Side-chain replacements in a minibinder against odorant binding protein 23

The target is odorant binding protein 23 from Pentatominae.

Target sequence: MMDDYIWVFLWPVFGLLQNEVYGAEEIGECMNITNDLSTFSRCCRLPELELSEEKKAIAESCHRATIADQPVPFTEEEEEEMYECFQECYLNATNWLNADLKPDENVIIAEYNEELKNFPQWKESIIRTVQTCIANDYTKPEAKCKSGAFQFGNCLERNMFLNCPEDSWQGTDEICVNTKRTFEKCMINSNKY

Starting binder sequence: MFFFFFFFFTKLLRLLFKKLKKERGDDPDEDSLKEIKKEGDELFEELKNNGDFFDDVPEVLKE

All structures and binding outcomes described here are predicted by computer, and none is measured.

The first variant changes R to P at binder position 14, and predicted affinity is lower. In the starting design, which serves as the reference, R14 lies in the first helix, forming a salt bridge with target E80 and resting against target Y83. Proline keeps only the Y83 contact, and the binder shifts on the target. A shorter reach and proline's tendency to disturb a helix may both contribute.

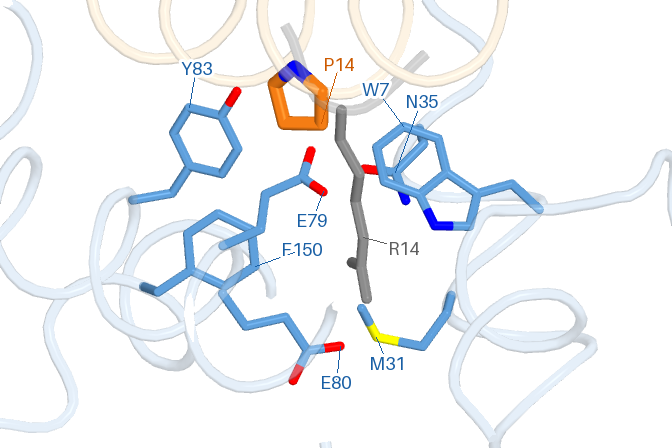
R to P at position 14 near target E80 and Y83, with the old side chain in gray, the new one in orange and target residues in blue. Throughout, dashed lines are the polar contacts of just the one model drawn; the text counts only contacts that most of the models share.

Replacing F with A at position 3 leaves predicted affinity about the same. In the binder's N-terminal loop, F3 touches target W96, Y112 and L156, and alanine still reaches W96 and Y112. The large ring appears dispensable, but with no advantage to alanine, the reference stands.

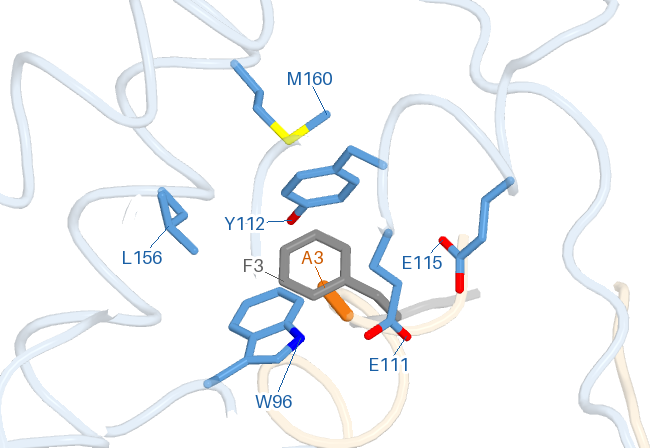
F to A at position 3, with target W96, Y112 and L156.

With K to N at position 37, the predicted loss is large. From the second helix, K37 hydrogen bonds to the backbone of target I67, A68 and Q70 while lying against I67 and V72. Asparagine retains only the V72 contact. It can donate hydrogen bonds, but is probably too short to reach the backbone carbonyls that accept them from lysine's amino group.

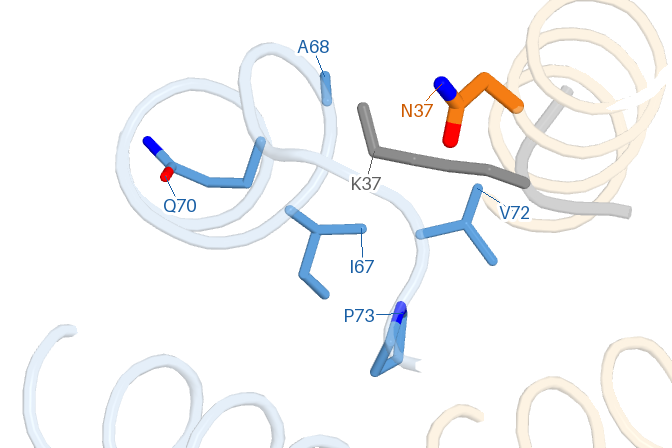
K to N at position 37, with target I67, A68, Q70 and V72.

The replacement of F with I at position 5 is computed to be favorable. At the start of the first helix, F5 contacts target L51 and A59, whereas isoleucine only grazes L51. The neighboring binder residue F6 takes up contact with both L51 and A59 and gains a hydrogen bond involving the backbone with target Q87, though it leaves target L91. The smaller side chain may give its neighbor room to settle into this nonpolar patch. This variant becomes the reference.

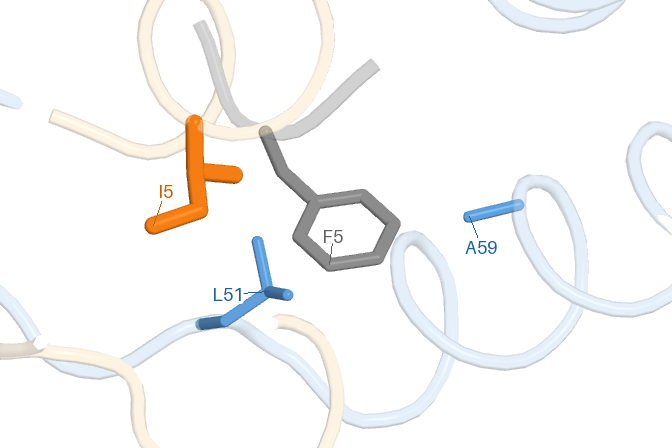
F to I at position 5, with target L51 and A59.

Changing F to A at position 2 makes little predicted difference. This loop residue touches target L51, K55 and E115 in the reference, and alanine gives up E115 while keeping the others. As at position 3, an aromatic ring seems unnecessary. The reference is unchanged.

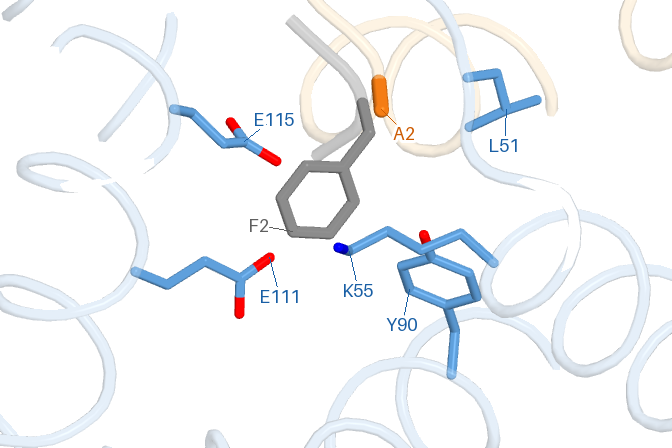
F to A at position 2, with target L51, K55 and E115.

F to L at position 4 is computed to be neutral. Phenylalanine, at the end of the same loop, meets target F40, L46, E157 and M160, while leucine meets only M160. The lost contacts apparently contribute little, and the reference keeps F4.

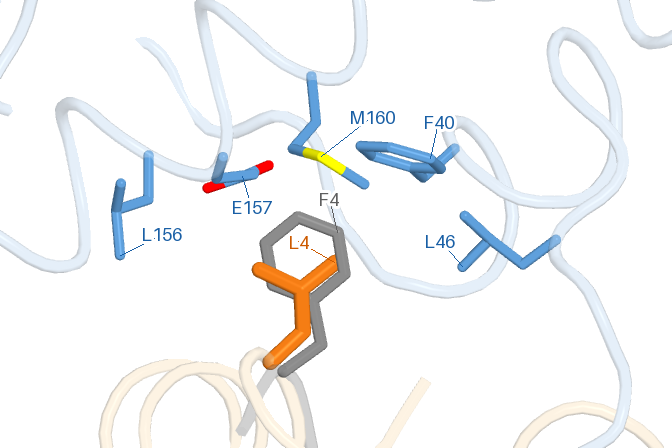
F to L at position 4, with target F40, L46, E157 and M160.

For T to P at position 10, predicted affinity is higher. In the first helix, T10 sits among target Y83, F86, Q87 and F150 and hydrogen bonds to Q87. Proline keeps the same neighbors without that bond. Elsewhere, binder R14 gains contact with target F150 and binder K37 with target I67, while binder F6 loses its interactions with F86 and Q87. Proline is usually costly within a helix, but here its compact, nonpolar ring may suit the largely aromatic pocket well enough to compensate. This variant, carrying both I5 and P10, is the new reference.

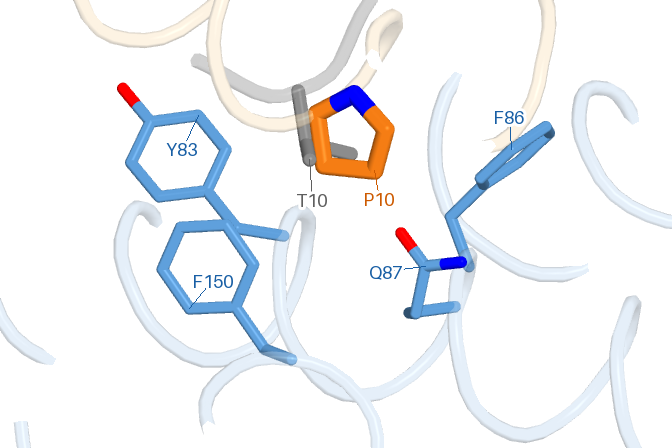
T to P at position 10, with target Y83, F86, Q87 and F150.

A change from L to Q at position 13 brings a predicted loss. Both side chains extend from the first helix to target I67 and Y83, although in the variant binder F17 no longer touches Y83. Since position 13 keeps its partners, the likely cause is chemical: a polar amide is a poorer match than leucine for this hydrophobic surface.

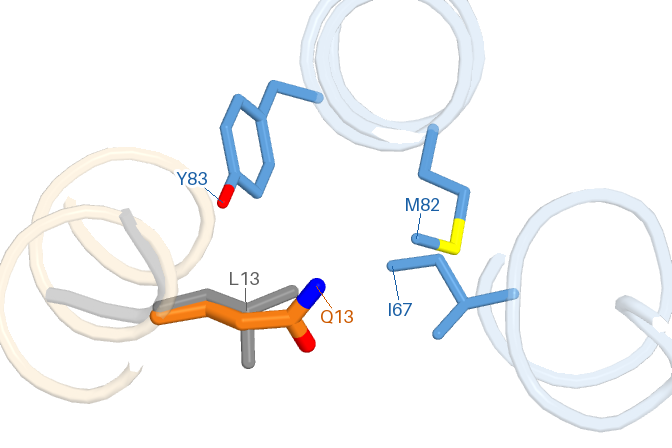
L to Q at position 13, with target I67, M82 and Y83.

Predicted affinity hardly moves with P to E at position 58. Neither residue makes a lasting contact with the target from the binder's C-terminal loop, which probably explains the tolerance. The replacement is not kept.

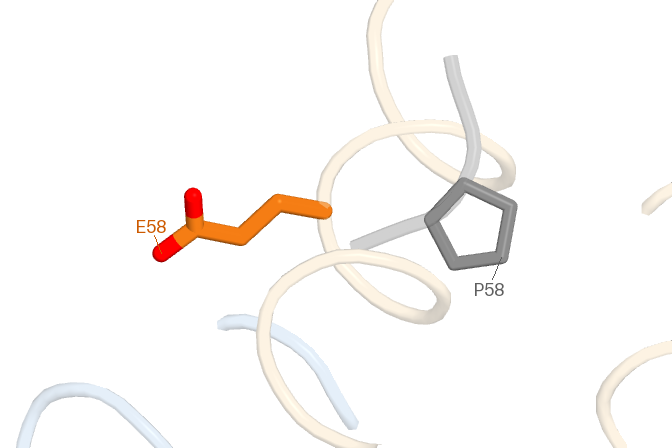
P to E at position 58, with the old binder superimposed on the new pose and no target residue near enough to draw.

R to F at position 14 is computed to be unfavorable. In the current reference, R14 lies against target Y83 and F150, and its earlier salt bridge with E80 is absent. Phenylalanine touches only Y83, and nearby contacts loosen: binder L13 leaves target I67, and binder F17 leaves F74 and Y83 while gaining M82. Taken with the proline result, this suggests that the site prefers a long, flexible side chain, perhaps also a positive charge beside its aromatic rings.

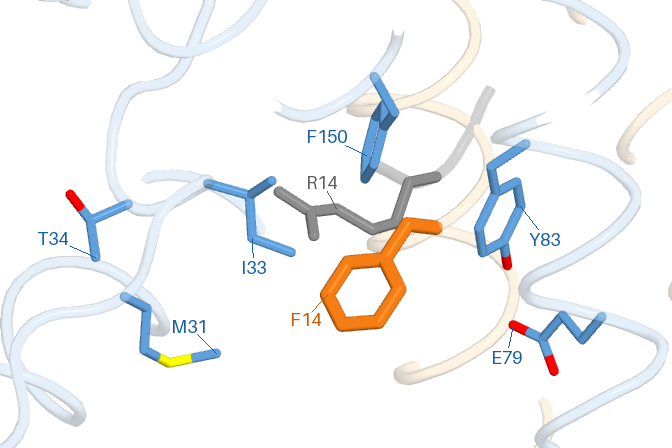
R to F at position 14, with target E79, Y83 and F150.

The variant with K to M at position 11 has about the same predicted affinity as the reference. From the first helix, K11 forms a hydrogen bond with target N154 and a salt bridge with E157, and touches T34. Methionine simply rests against N154 and E157. The polar bonds may yield little net benefit once the cost of displacing water is paid. The reference retains K11.

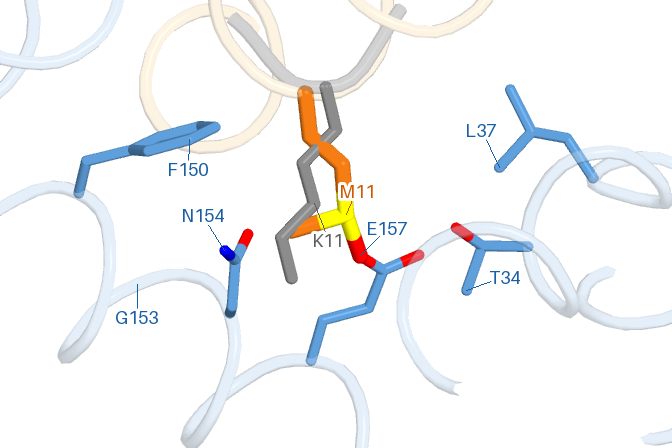
K to M at position 11, with target T34, N154 and E157.

F to L at position 4, now in the reference containing P10, again gives no clear predicted change. Here phenylalanine contacts target L46 and M160, whereas leucine lies against W96 and Y112. Such a switch of partners at no evident cost suggests that the loop has several comparable ways to sit. F4 stays.

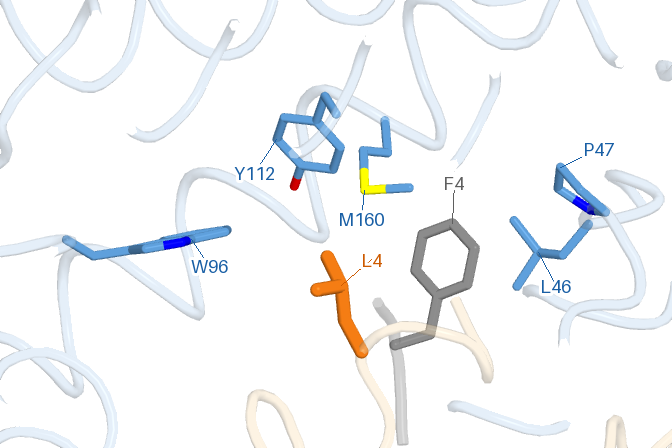
F to L at position 4, with target L46, W96, Y112 and M160.

Replacing P with V at position 10 lowers predicted affinity. Valine keeps proline's contacts with target Y83, F86 and F150 but misses Q87, and binder F17 loses Y83. Because valine is also nonpolar, removing a hydroxyl is unlikely to be the whole reason proline outperforms threonine. Valine and threonine both branch close to the backbone, so the shape of the ring, or its effect on the helix, may be what matters.

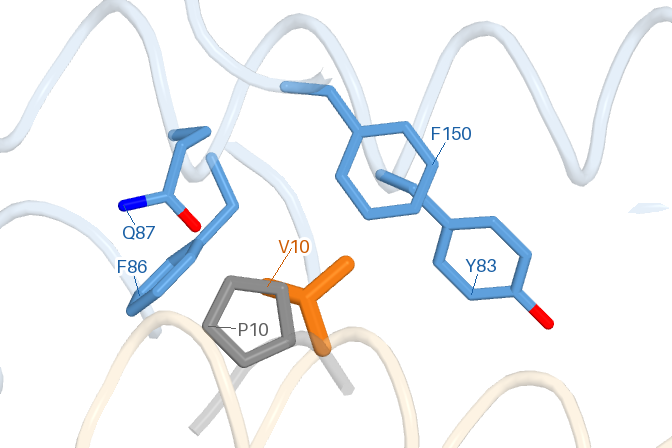
P to V at position 10, with target Y83, F86, Q87 and F150.

F to K at position 17 is computed to be strongly unfavorable. Further along the first helix, F17 nestles against target F74, E79 and Y83. Lysine forms a salt bridge with E79 but abandons both aromatic partners, and the binder moves, with its L13 losing target I67. An ion pair seems a poor substitute for the broad nonpolar contact that helps hold this helix in place.

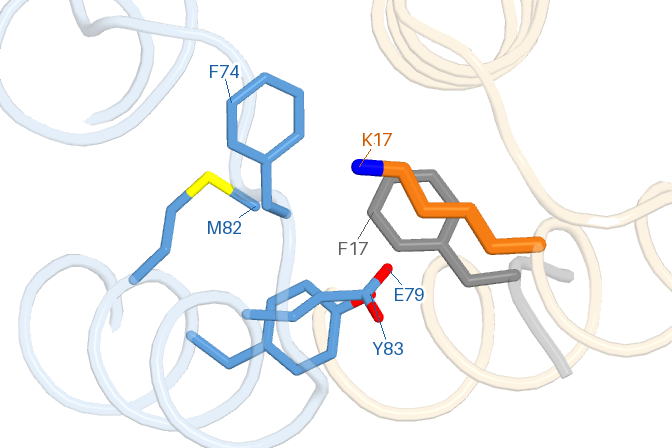
F to K at position 17, with target F74, E79, M82 and Y83.

With F to S at position 44, predicted affinity falls sharply. In the reference, F44 projects from the second helix into a site lined by target A59, E60, H63 and F86. The serine variant cannot be placed reliably on the target, so its contacts are unknown. A small, polar side chain would leave much of the site empty, which suggests that F44 is an anchor.

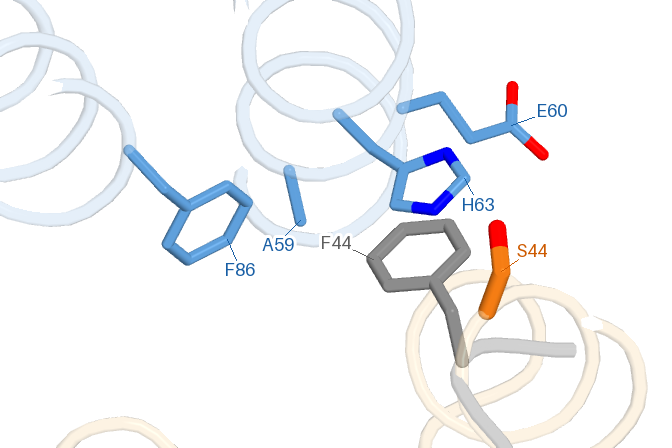
F to S at position 44, with the variant superimposed on the reference pose beside target A59, E60, H63 and F86.

K to F at position 37 produces a large predicted loss. The reference lysine hydrogen bonds to the backbone of target I67 and A68 and runs alongside I67, V72 and F74. No dependable binding arrangement emerges for the variant. Phenylalanine cannot supply those bonds, and asparagine does not make them either, so the site appears to need both length and a hydrogen bond donor at the tip.

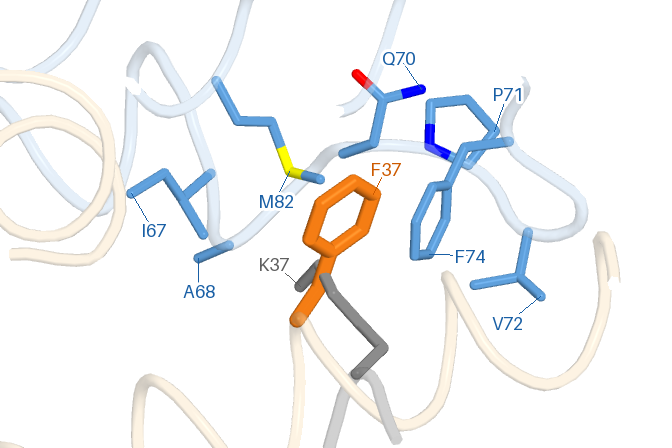
K to F at position 37, with the variant superimposed on the reference pose beside target I67, A68, V72 and F74.

Changing E to N at position 63 leaves predicted affinity essentially level. Neither side chain holds a persistent target contact from the binder's C-terminus, so removing the charge probably has little bearing on the interface. The reference keeps E63.

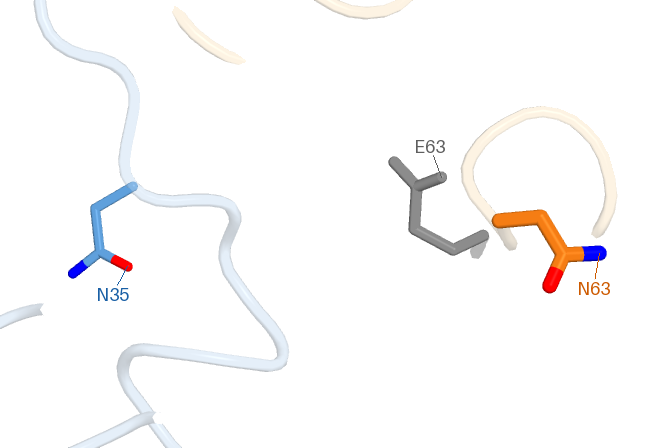
E to N at position 63, with target N35.

For L to A at position 13, predicted affinity is lower. Leucine spans target I67 and Y83, but alanine reaches only Y83. Binder F17 also loses target F74, and binder E30 and L33 lose target P73. Alanine is nonpolar but small, and glutamine is long enough but polar, so the two results together point to a need for hydrophobic bulk.

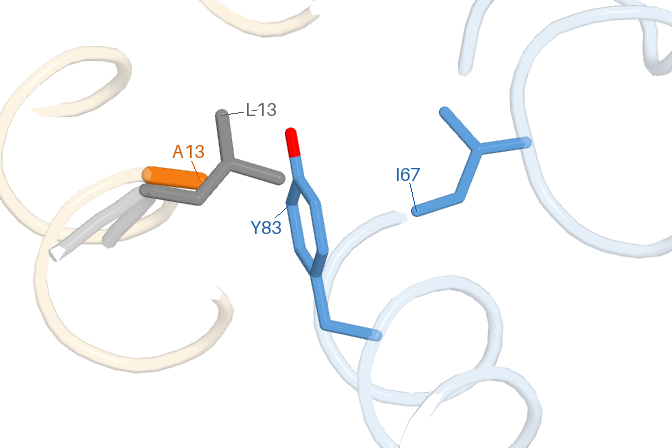
L to A at position 13, with target I67 and Y83.

The best design of the series carries F to I at position 5 and T to P at position 10. Its predicted affinity is higher than that of the starting design, and its interface is modelled with confidence.

Final binder sequence: MFFFIFFFFPKLLRLLFKKLKKERGDDPDEDSLKEIKKEGDELFEELKNNGDFFDDVPEVLKE

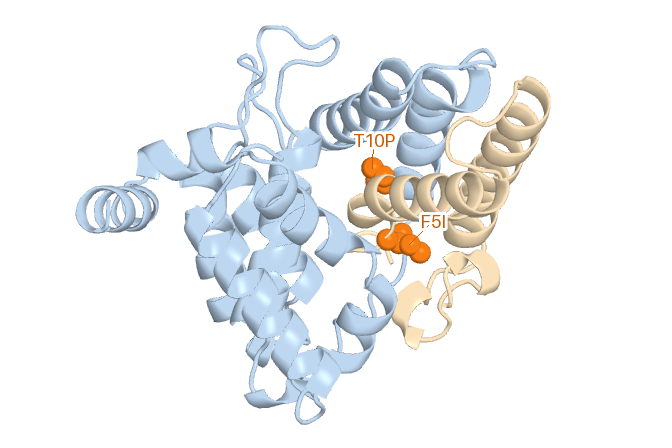
The final complex, with the target in pale blue, the binder in pale orange and the side chains that differ from the start as orange spheres.

For this target, the predictions favor an interface carried by both binder helices, with the greatest dependence on positions 17, 37 and 44. Position 17 calls for a large nonpolar side chain such as phenylalanine against target F74 and Y83. Position 37 calls for a long donor such as lysine that reaches the backbone of target I67 and A68, and position 44 for a bulky ring beside target H63 and F86. Around these, the preferred residues are leucine at 13, arginine at 14, proline at 10 in the target's aromatic pocket, and isoleucine rather than phenylalanine at 5.

The replacements to avoid, by these predictions, are those that shrink the hydrophobic contacts at 13, 17 and 44 or make them polar, even in exchange for a salt bridge. Asparagine or phenylalanine at 37, proline or phenylalanine at 14, and valine at 10 are also disfavored. Positions 2, 3, 4, 11, 58 and 63 tolerate the single replacements tried, with no predicted gain from any of them.